The target was a protein from Bdellovibrionota containing an Activator of Hsp90 ATPase homologue 1/2-like C-terminal domain, and the sequence used may be just one domain of it.

Target sequence: MEPIKSGSKQSATHKGSTPHSKLLVIDRQYDVPVEKLFAAFSSPEALKQWWWPEGIYTDHVEWEFRNGGRYYINMKGYEQGGGGMAGSIEEVVENERIVMTDQFANERGQPISAKEANMPGEWPEKGYITFEFESHGKERSGFTLSQEGIPNELQAECIQGWSQSFDKLQNYLKGSTSQH

The binder was a nanobody of 125 residues, starting from this sequence: QVQLVESGGGLVQAGGSLRLACIASGRISSLSLMAWFRQAPGKEREFVAAILLSTDTTYYGESVKGRFTISRDNAKNTVYLQMNRLKPEDTAVYFCAAIKYILIGRGWVAIEEFWGQGTQVTVSS

Modelled complex:
């Protein structure tokens, strides 16, 4: 079983991104149809199960899952940290692609700067996250995550965080596969 | 399970220098960064400097940039703050902190946070 590097898609760069940070790219594969994989992104109830790594959870998800919708996913289970993630959903193409902006948020879900969030590094005002979904037959699928705006020195921590969340997603999908 | 002990504080004349040390013990390899904060009487705690433990990348508060340098010695599990050209407004209790955080996109959280008891720095005019 070999990881496949399929992150050569270069259409993820957006106006307003700074060019000196690398594009963060993560590929994941799952043993579910693409429709089931995509559905895990389409509802607040699903996101509550997998979005944050183990030990952290959300009890408040705003998720207007349409072009131009707003989102906010709070964080709980810790003593110090930001208020979660917030931004806009720029594009939703069913079973194919989600494009969303990415900003720090306070505990009221309002976007804040990296300085206000006490985050080190130079951050563009907002980042961009693209999920590109692919079917690999009736029983298998995957996505490529591409993310702009993460300072190079912080990308290892970000890859680790996403990977933990995507491992939770795998467990969620296994549970929902056995239930309808 | 991480203990931090600061040293090197004291009284110094304006324009002088001090070097603070923070000695860490316990499970340090799981931490994300170490930092210095300071608090003057009646004021909020202020960020001074931080160092990422994975890359040794350093960050500084605006009021100390160019005058203070954070560094570390991995063999001794020690982080230093070299403070040059000290001013009376640098007078404060200086705290060492060690933090483990998770970053998912721009979602961030400190999941472990450890603090020293602080060391007094007094800069006389």
């Amino acid at each position: 079983m070999e990881p496949i590097k399929s992150g050569s898609k270069q259409s993820a760069t957006h106006k307003g991104s700074t060019p000196h940070s690398k594009l963060l790219v993560i590929d994941r594969q799952y043993d579910v149809p693409v429709e089931k994989l995509f559905a895990a992104f389409s509802s607040p109830e699903a996101l509550k199960q997998w979005w944050w790594p183990e030990g952290i959870y959300t009890d408040h998800v705003e998720w207007e899952f349409r072009n131009g919708g707003r989102y906010y996913i709070n964080m709980k289970g810790y003593e110090q940290g930001g208020g979660g993630m917030a931004g806009s959903i720029e594009e939703v193409v069913e079973n194919e692609r989600i494009v969303m902006t990415d900003q720090f948020a306070n505990e009221r879900g309002q976007p804040i700067s990296a300085k206000e969030a006490n985050m080190p590094g130079e951050w563009p005002e907002k980042g961009y996250i693209t999920f590109e979904f692919e079917s690999h037959g009736k029983e298998r699928s995957g996505f490529t995550l591409s993310q702009e705006g993460i300072p190079n020195e912080l990308q290892a921590e970000c890859i680790q965080g996403w990977s933990q969340s995507f491992d939770k997603l795998q467990n969620y999908l296994k549970g929902s596969t056995s239930q309808h | 399970q991480v203990q931090l002990v600061e040293s090197g504080g004291g009284l110094v004349q304006a324009g002088g220098s001090l070097r603070l040390a923070c000695i860490a013990s316990g499970r340090i390899s799981s931490l994300s960064l170490m930092a210095w904060f300071r608090q003057a009487p009646g004021k909020e705690r202020e960020f001074v400097a931080a160092i990422l433990l994975s890359t040794d990348t350093t960050y500084y508060g605006e009021s100390v940039k160019g005058r203070f340098t954070i560094s570390r010695d991995n063999a001794k599990n020690t982080v230093y703050l070299q403070m040059n050209r000290l001013k009376p407004e640098d007078t404060a209790v200086y705290f060492c902190a060690a933090i483990k955080y998770i970053l998912i996109g721009r979602g961030w959280v400190a999941i472990e946070e450890f603090w020293g008891q602080g060391t007094q720095v007094t800069v006389s005019s």

The site on the target was bordered by a helical stretch from E153 to S165, by strand residues including M75, M85 and D102 to F104, and by loops carrying W52, P53, Y78 and M119 to K126. The nanobody met it mainly through CDR3, with CDR2 lying against target P120, G121, E153 and L154. Numbering is sequential along each chain and follows no antibody scheme.

All structures and binding changes described here came from computational prediction, and none was observed in an experiment. Each mutant was made from, and compared with, the best design up to that point, called the parent.

The first mutant, I104N+G107Y in CDR3, was predicted to diminish binding. In the parent, binder I104 lay among target W52, P53, G161 and W162, while G107 only grazed target W52, M75, G84 and M85. The mutant could not be placed reliably. A polar amide among tryptophans or a bulky ring in place of glycine could each have been responsible.

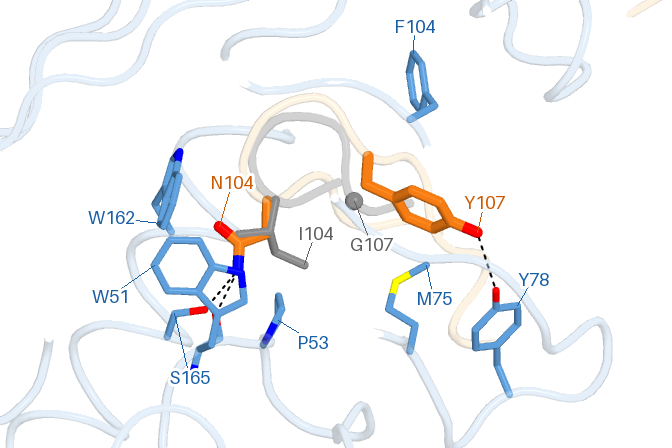
I104N+G107Y near target W51, P53, M75 and W162, with old side chains in gray, new ones in orange and target residues in blue. Each close-up shows one of several predicted models, with close polar atoms joined by dashes; the text counts only contacts that most of the models share.

With Y101G+R106Q, predicted affinity fell sharply. Binder Y101 had rested against target E157, and R106 had lain along D102, Q103, F104, W123 and K126, hydrogen bonding to the target's backbone. No dependable pose emerged, but both replacements shortened a contacting side chain, so lost surface was a plausible cause.

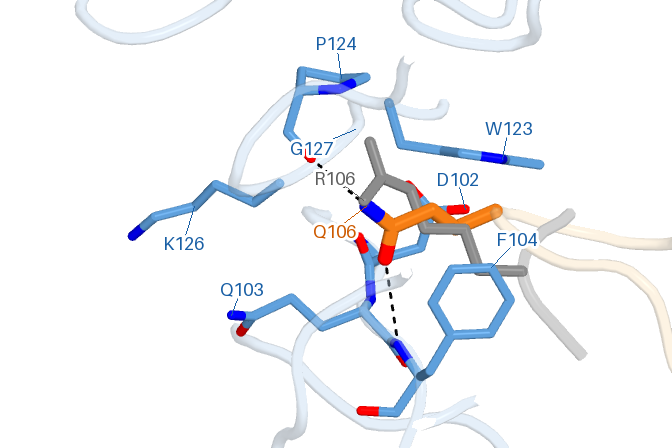
R106Q beside target D102, F104, W123 and K126.

Y101V alone was predicted to boost binding. Valine kept the contact with target E157, and new contacts formed nearby: binder S32 with target E157, T55 with E153, and I102 with G161. The smaller side chain may have let the loops settle closer to the helix. This mutant became the parent.

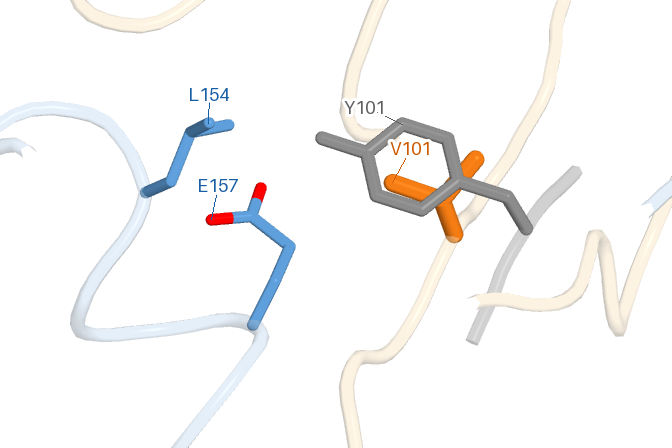
Y101V next to target L154 and E157.

Predicted affinity fell with V109I. The isoleucine kept valine's contacts with target I56 and Y78 and added M75, and binder L103 reached target L154. However, binder Y59 lost target G121 and V101 lost E157. In this parent, the extra methyl group seemed to shift the fit at a cost elsewhere.

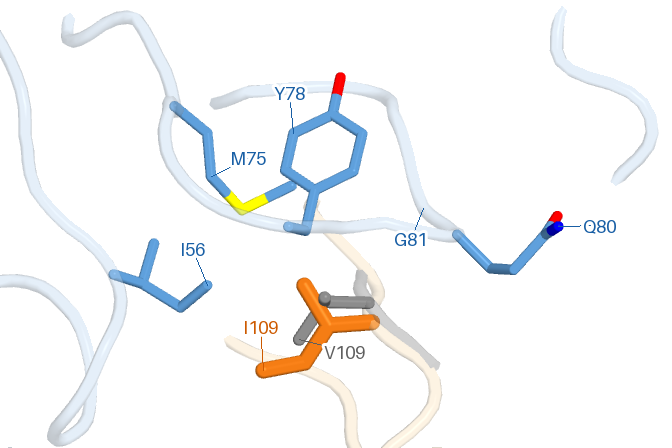
V109I among target I56, M75 and Y78.

W108Q was predicted to diminish binding greatly. The binder's tryptophan had covered target Q80, G81, G82 and M119, with a hydrogen bond between its backbone and that of G82. The mutant had no trustworthy pose. A polar glutamine probably could not supply the nonpolar surface on which this parent relied.

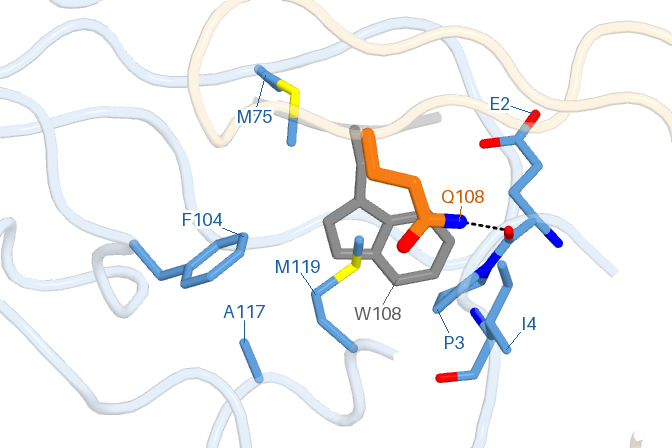
W108Q near target M75, F104, A117 and M119.

For T55E+I104L+G107P, predicted affinity dropped steeply, and the complex could not be modelled with confidence. Binder T55, in CDR2, had touched target E153, so glutamate there risked repulsion. Proline at 107 would have restricted the CDR3 backbone, and leucine reshaped the side chain facing target W52 and W162. Their effects could not be separated.

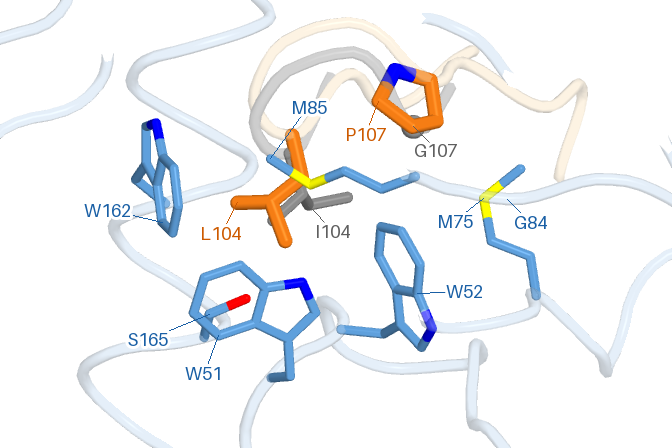
I104L+G107P with target W52, M75, M85 and W162.

I104L+G105L also brought a large fall in predicted affinity and no reliable pose. Binder G105 had sat in light contact with target M85, D102, I129, Q147, I150, C158 and W162. So enclosed a position may have had no room for leucine, though the accompanying replacement left that uncertain.

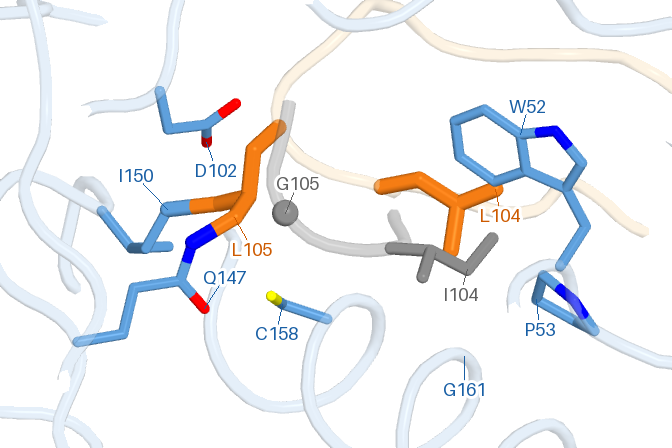
I104L+G105L amid target W52, P53, D102, Q147, I150 and C158.

W108F was predicted to diminish binding substantially. Phenylalanine retained target M119 but gave up Q80, G81 and G82, including the backbone hydrogen bond. Binder S32 and V101 both lost target E157, and binder E113 came close to the like-charged target E79. A new contact between binder L103 and target L154 did not compensate, so an aromatic ring alone was apparently not enough.

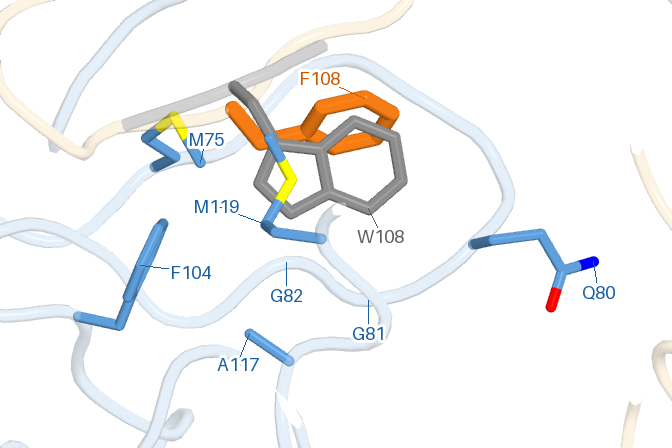
W108F beside target Q80, G81, G82 and M119.

With I102L+I104L+R106K, predicted affinity fell. Binder L102 preserved the contacts with target P53, Q160 and G161, but L104 lost G161 and W162. Lysine at 106 formed a salt bridge with target D102 while losing K126 and the hydrogen bond to the backbone of P124. Binder L103 also exchanged target W123 for L154. The new charge pair evidently did not outweigh the losses.

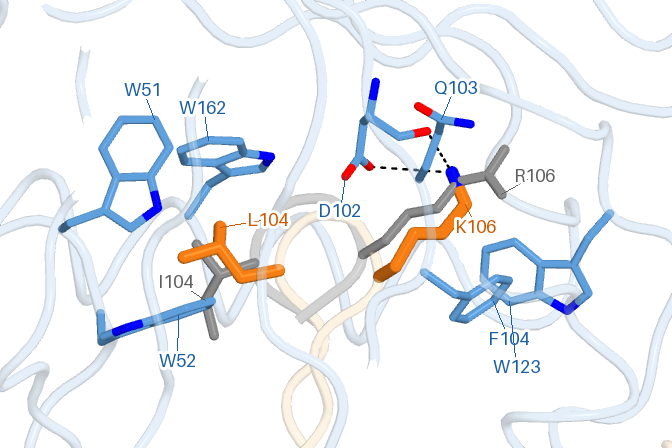
R106K+I104L with target W52, D102, F104, W123 and W162.

Predicted affinity rose with L33F+R106F. In CDR1, L33 had made no lasting contact, whereas F33 reached target P120 and L154. F106 lost arginine's side-chain hydrogen bonds but kept its own backbone bond to target D102, stayed against F104 and W123, and extended to G127, G149 and I150. This largely nonpolar pocket appeared to suit a ring, although either phenylalanine could have driven the gain. Both were carried forward.

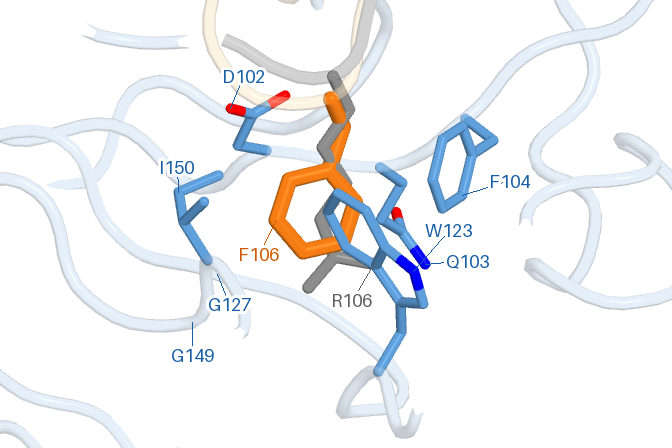
R106F among target D102, F104, W123, G127, G149 and I150.

G107I+W108M+V109I was predicted to boost binding. Binder I107 made full contact with target W52, M75, G84 and M85, which glycine had only skimmed. M108 gave up tryptophan's hydrogen bonds and its hold on target G81, G82 and F104, lying instead against M119 and L154. I109 added target W52 and P53.

Earlier single replacements at binder 108 and 109, V109I included, had lowered predicted affinity. Filling the space at 107 may have changed what its neighbors needed, though no mutant isolated this and the parent had also changed. All three replacements entered the new parent.

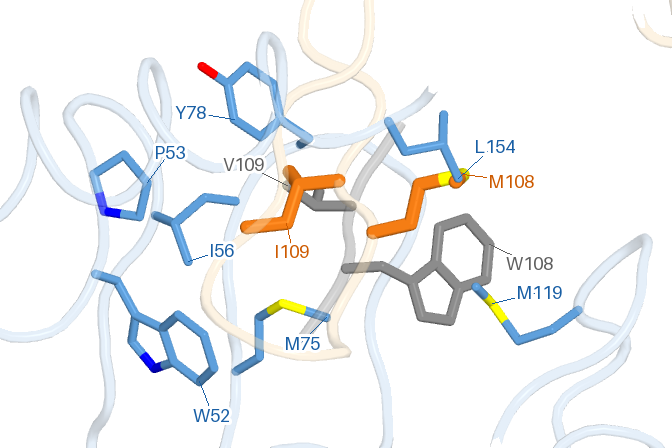
W108M+V109I with target W52, P53, I56, M75, Y78, M119 and L154.

I104L by itself left predicted affinity essentially unchanged, and the parent was retained. Leucine kept target W52, P53 and W162, trading G161 for W51 and M85. The pocket seemed to accept either isomer, which hinted that the earlier losses involving I104L owed more to its companions, albeit in a different parent.

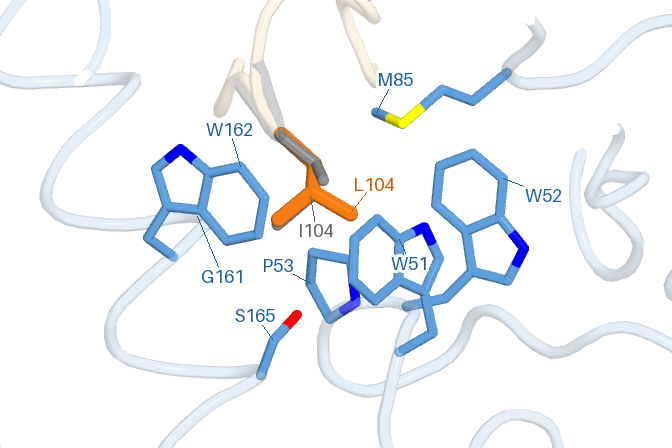
I104L among target W51, W52, P53, M85, G161 and W162.

T57I+G105D+F106T was predicted to diminish binding severely. Binder I57 touched target E153 more fully, and D105 hydrogen bonded to target Q147, but its carboxylate sat close to that of target D102. T106 kept only target F104 from the phenylalanine's pocket, and binder I104 lost target G161 and W162. Charge repulsion and an emptied pocket probably both contributed.

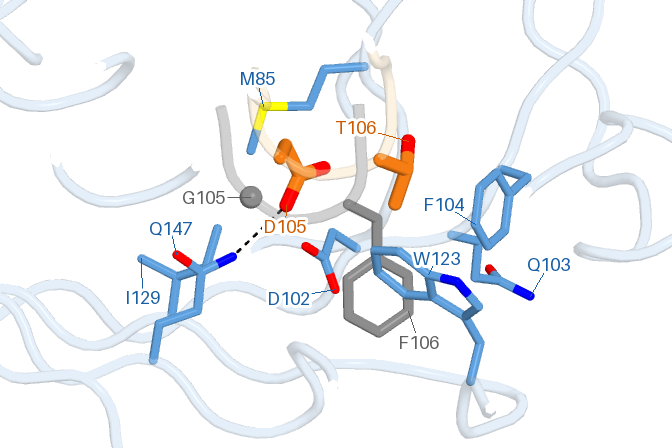
F106T+G105D near target M85, D102, F104, W123 and Q147.

Predicted affinity held about level with S30E+S32T+I104L, which was not carried forward. In CDR1, position 30 stayed clear of the target, while T32 made firmer contact with target E157 as binder V101 lost it. L104 repeated its earlier exchange of contacts, and binder M108 lost target L154. The gains and losses appeared to cancel.

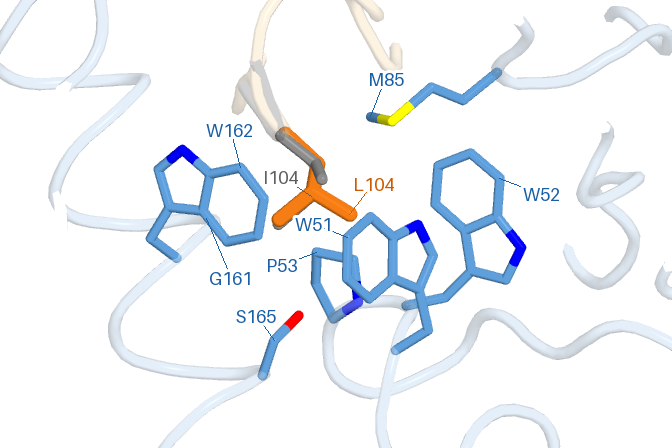
I104L with target W51, W52, M85 and W162.

F33L+Y59S+I111H was predicted to diminish binding. Returning binder 33 to leucine removed its contact with target L154. S59 kept target P120 and hydrogen bonded to the backbone of N118 but lost G121, and binder 111 remained peripheral. Framework F47 and CDR2 L52 and T55 gained target contacts, yet these apparently did not make up for the two missing rings.

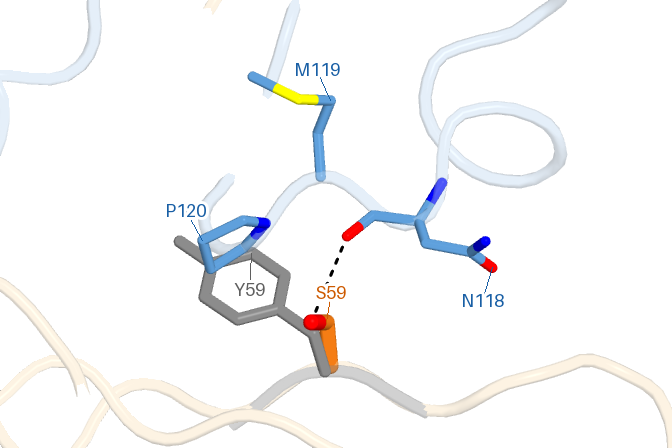
Y59S beside target N118, M119 and P120, with the old binder laid onto the new pose.

Predicted affinity fell a long way with Y59F+V101T+E113Y. Binder F59 held target P120 but not G121, T101 drew back from target E157, and Y113 only brushed target Q80. Binder K100 also lost its hydrogen bond to target Q160, I102 lost G161, and I109 lost P53. The loosening was widespread, and the contacts did not single out a cause.

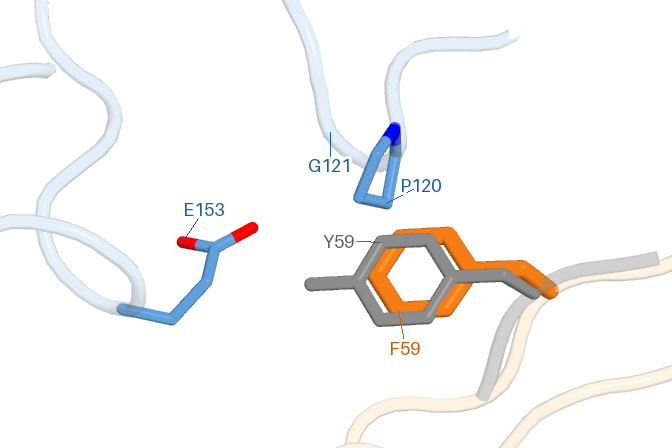
Y59F near target P120, G121 and E153.

For I102P+F106W, the predicted loss of affinity was large, and no credible pose was found. Binder I102 had lain against target P53, Q160 and G161, where proline could have distorted the loop. Tryptophan may also have been too big for the pocket that F106 occupied between target F104, W123 and I150.

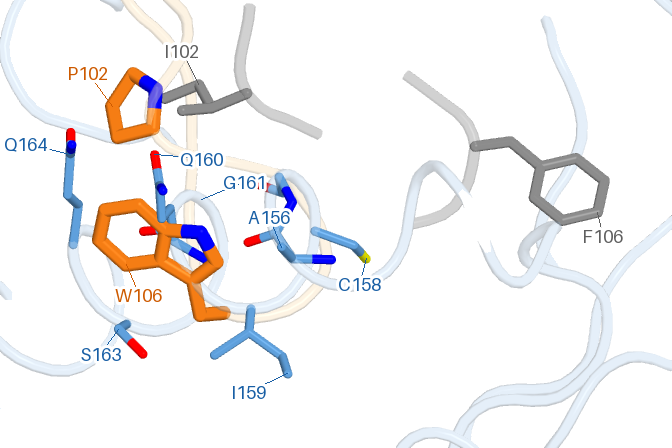
F106W+I102P with target E157, C158, Q160 and G161, the mutant being laid onto the parent's pose.

F33V+T57E+I107V was predicted to diminish binding markedly. Binder V33 no longer reached target L154, E57 brought a negative charge close to target E153, and V107 lost target G84 while keeping W52, M75 and M85. Binder Y59 and V101 also lost target G121 and E157, respectively. Reduced nonpolar contact and repulsion were both likely factors.

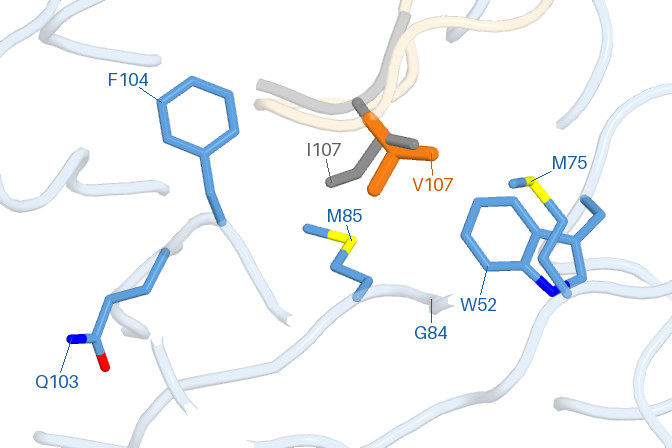
I107V among target W52, M75, G84 and M85.

The best design overall was therefore L33F+Y101V+R106F+G107I+W108M+V109I. Its predicted affinity was far above that of the starting nanobody, and its interface was modelled with confidence.

Final sequence: QVQLVESGGGLVQAGGSLRLACIASGRISSLSFMAWFRQAPGKEREFVAAILLSTDTTYYGESVKGRFTISRDNAKNTVYLQMNRLKPEDTAVYFCAAIKVILIGFIMIAIEEFWGQGTQVTVSS

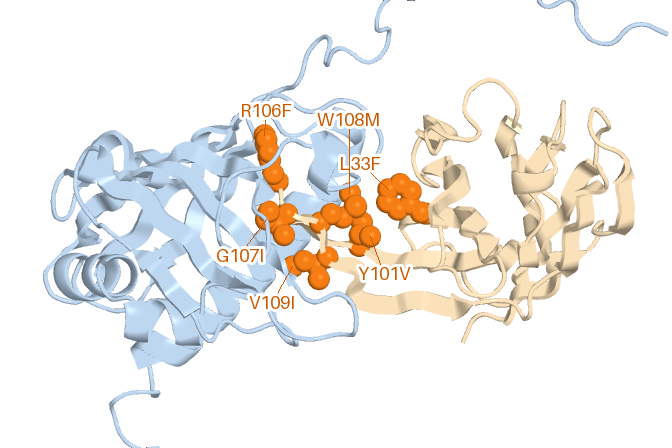
The whole final complex, with the target in pale blue, the binder in pale orange and side chains that differ from the start as orange spheres.

For this target, the predictions favored a mostly hydrophobic CDR3 with closely matched side-chain sizes. That meant binder V101 against target E157, I102 against P53 and Q160, and L103 against W123 and C158, with a backbone hydrogen bond to E157. Binder 104 took isoleucine or leucine between target W52 and W162, 105 stayed glycine, and 106 took phenylalanine between target F104, W123 and I150. Binder I107, M108 and I109 were favored as a set, covering target W52, M75, M85, Y78 and M119. At the edges, binder F33 and L52 met target L154, Y59 covered P120 and G121, and K100 hydrogen bonded to Q160.

The predictions disfavored mutants with acidic residues near target D102 or E153, proline at binder 102 or 107, polar residues at 104 or 108, added bulk at 105, or a small polar residue or tryptophan at 106. Most of these were tested only in combination, so they are cautions and not firm rules. A new hydrogen bond or salt bridge did not rescue predicted affinity in mutants that also gave up nonpolar contact.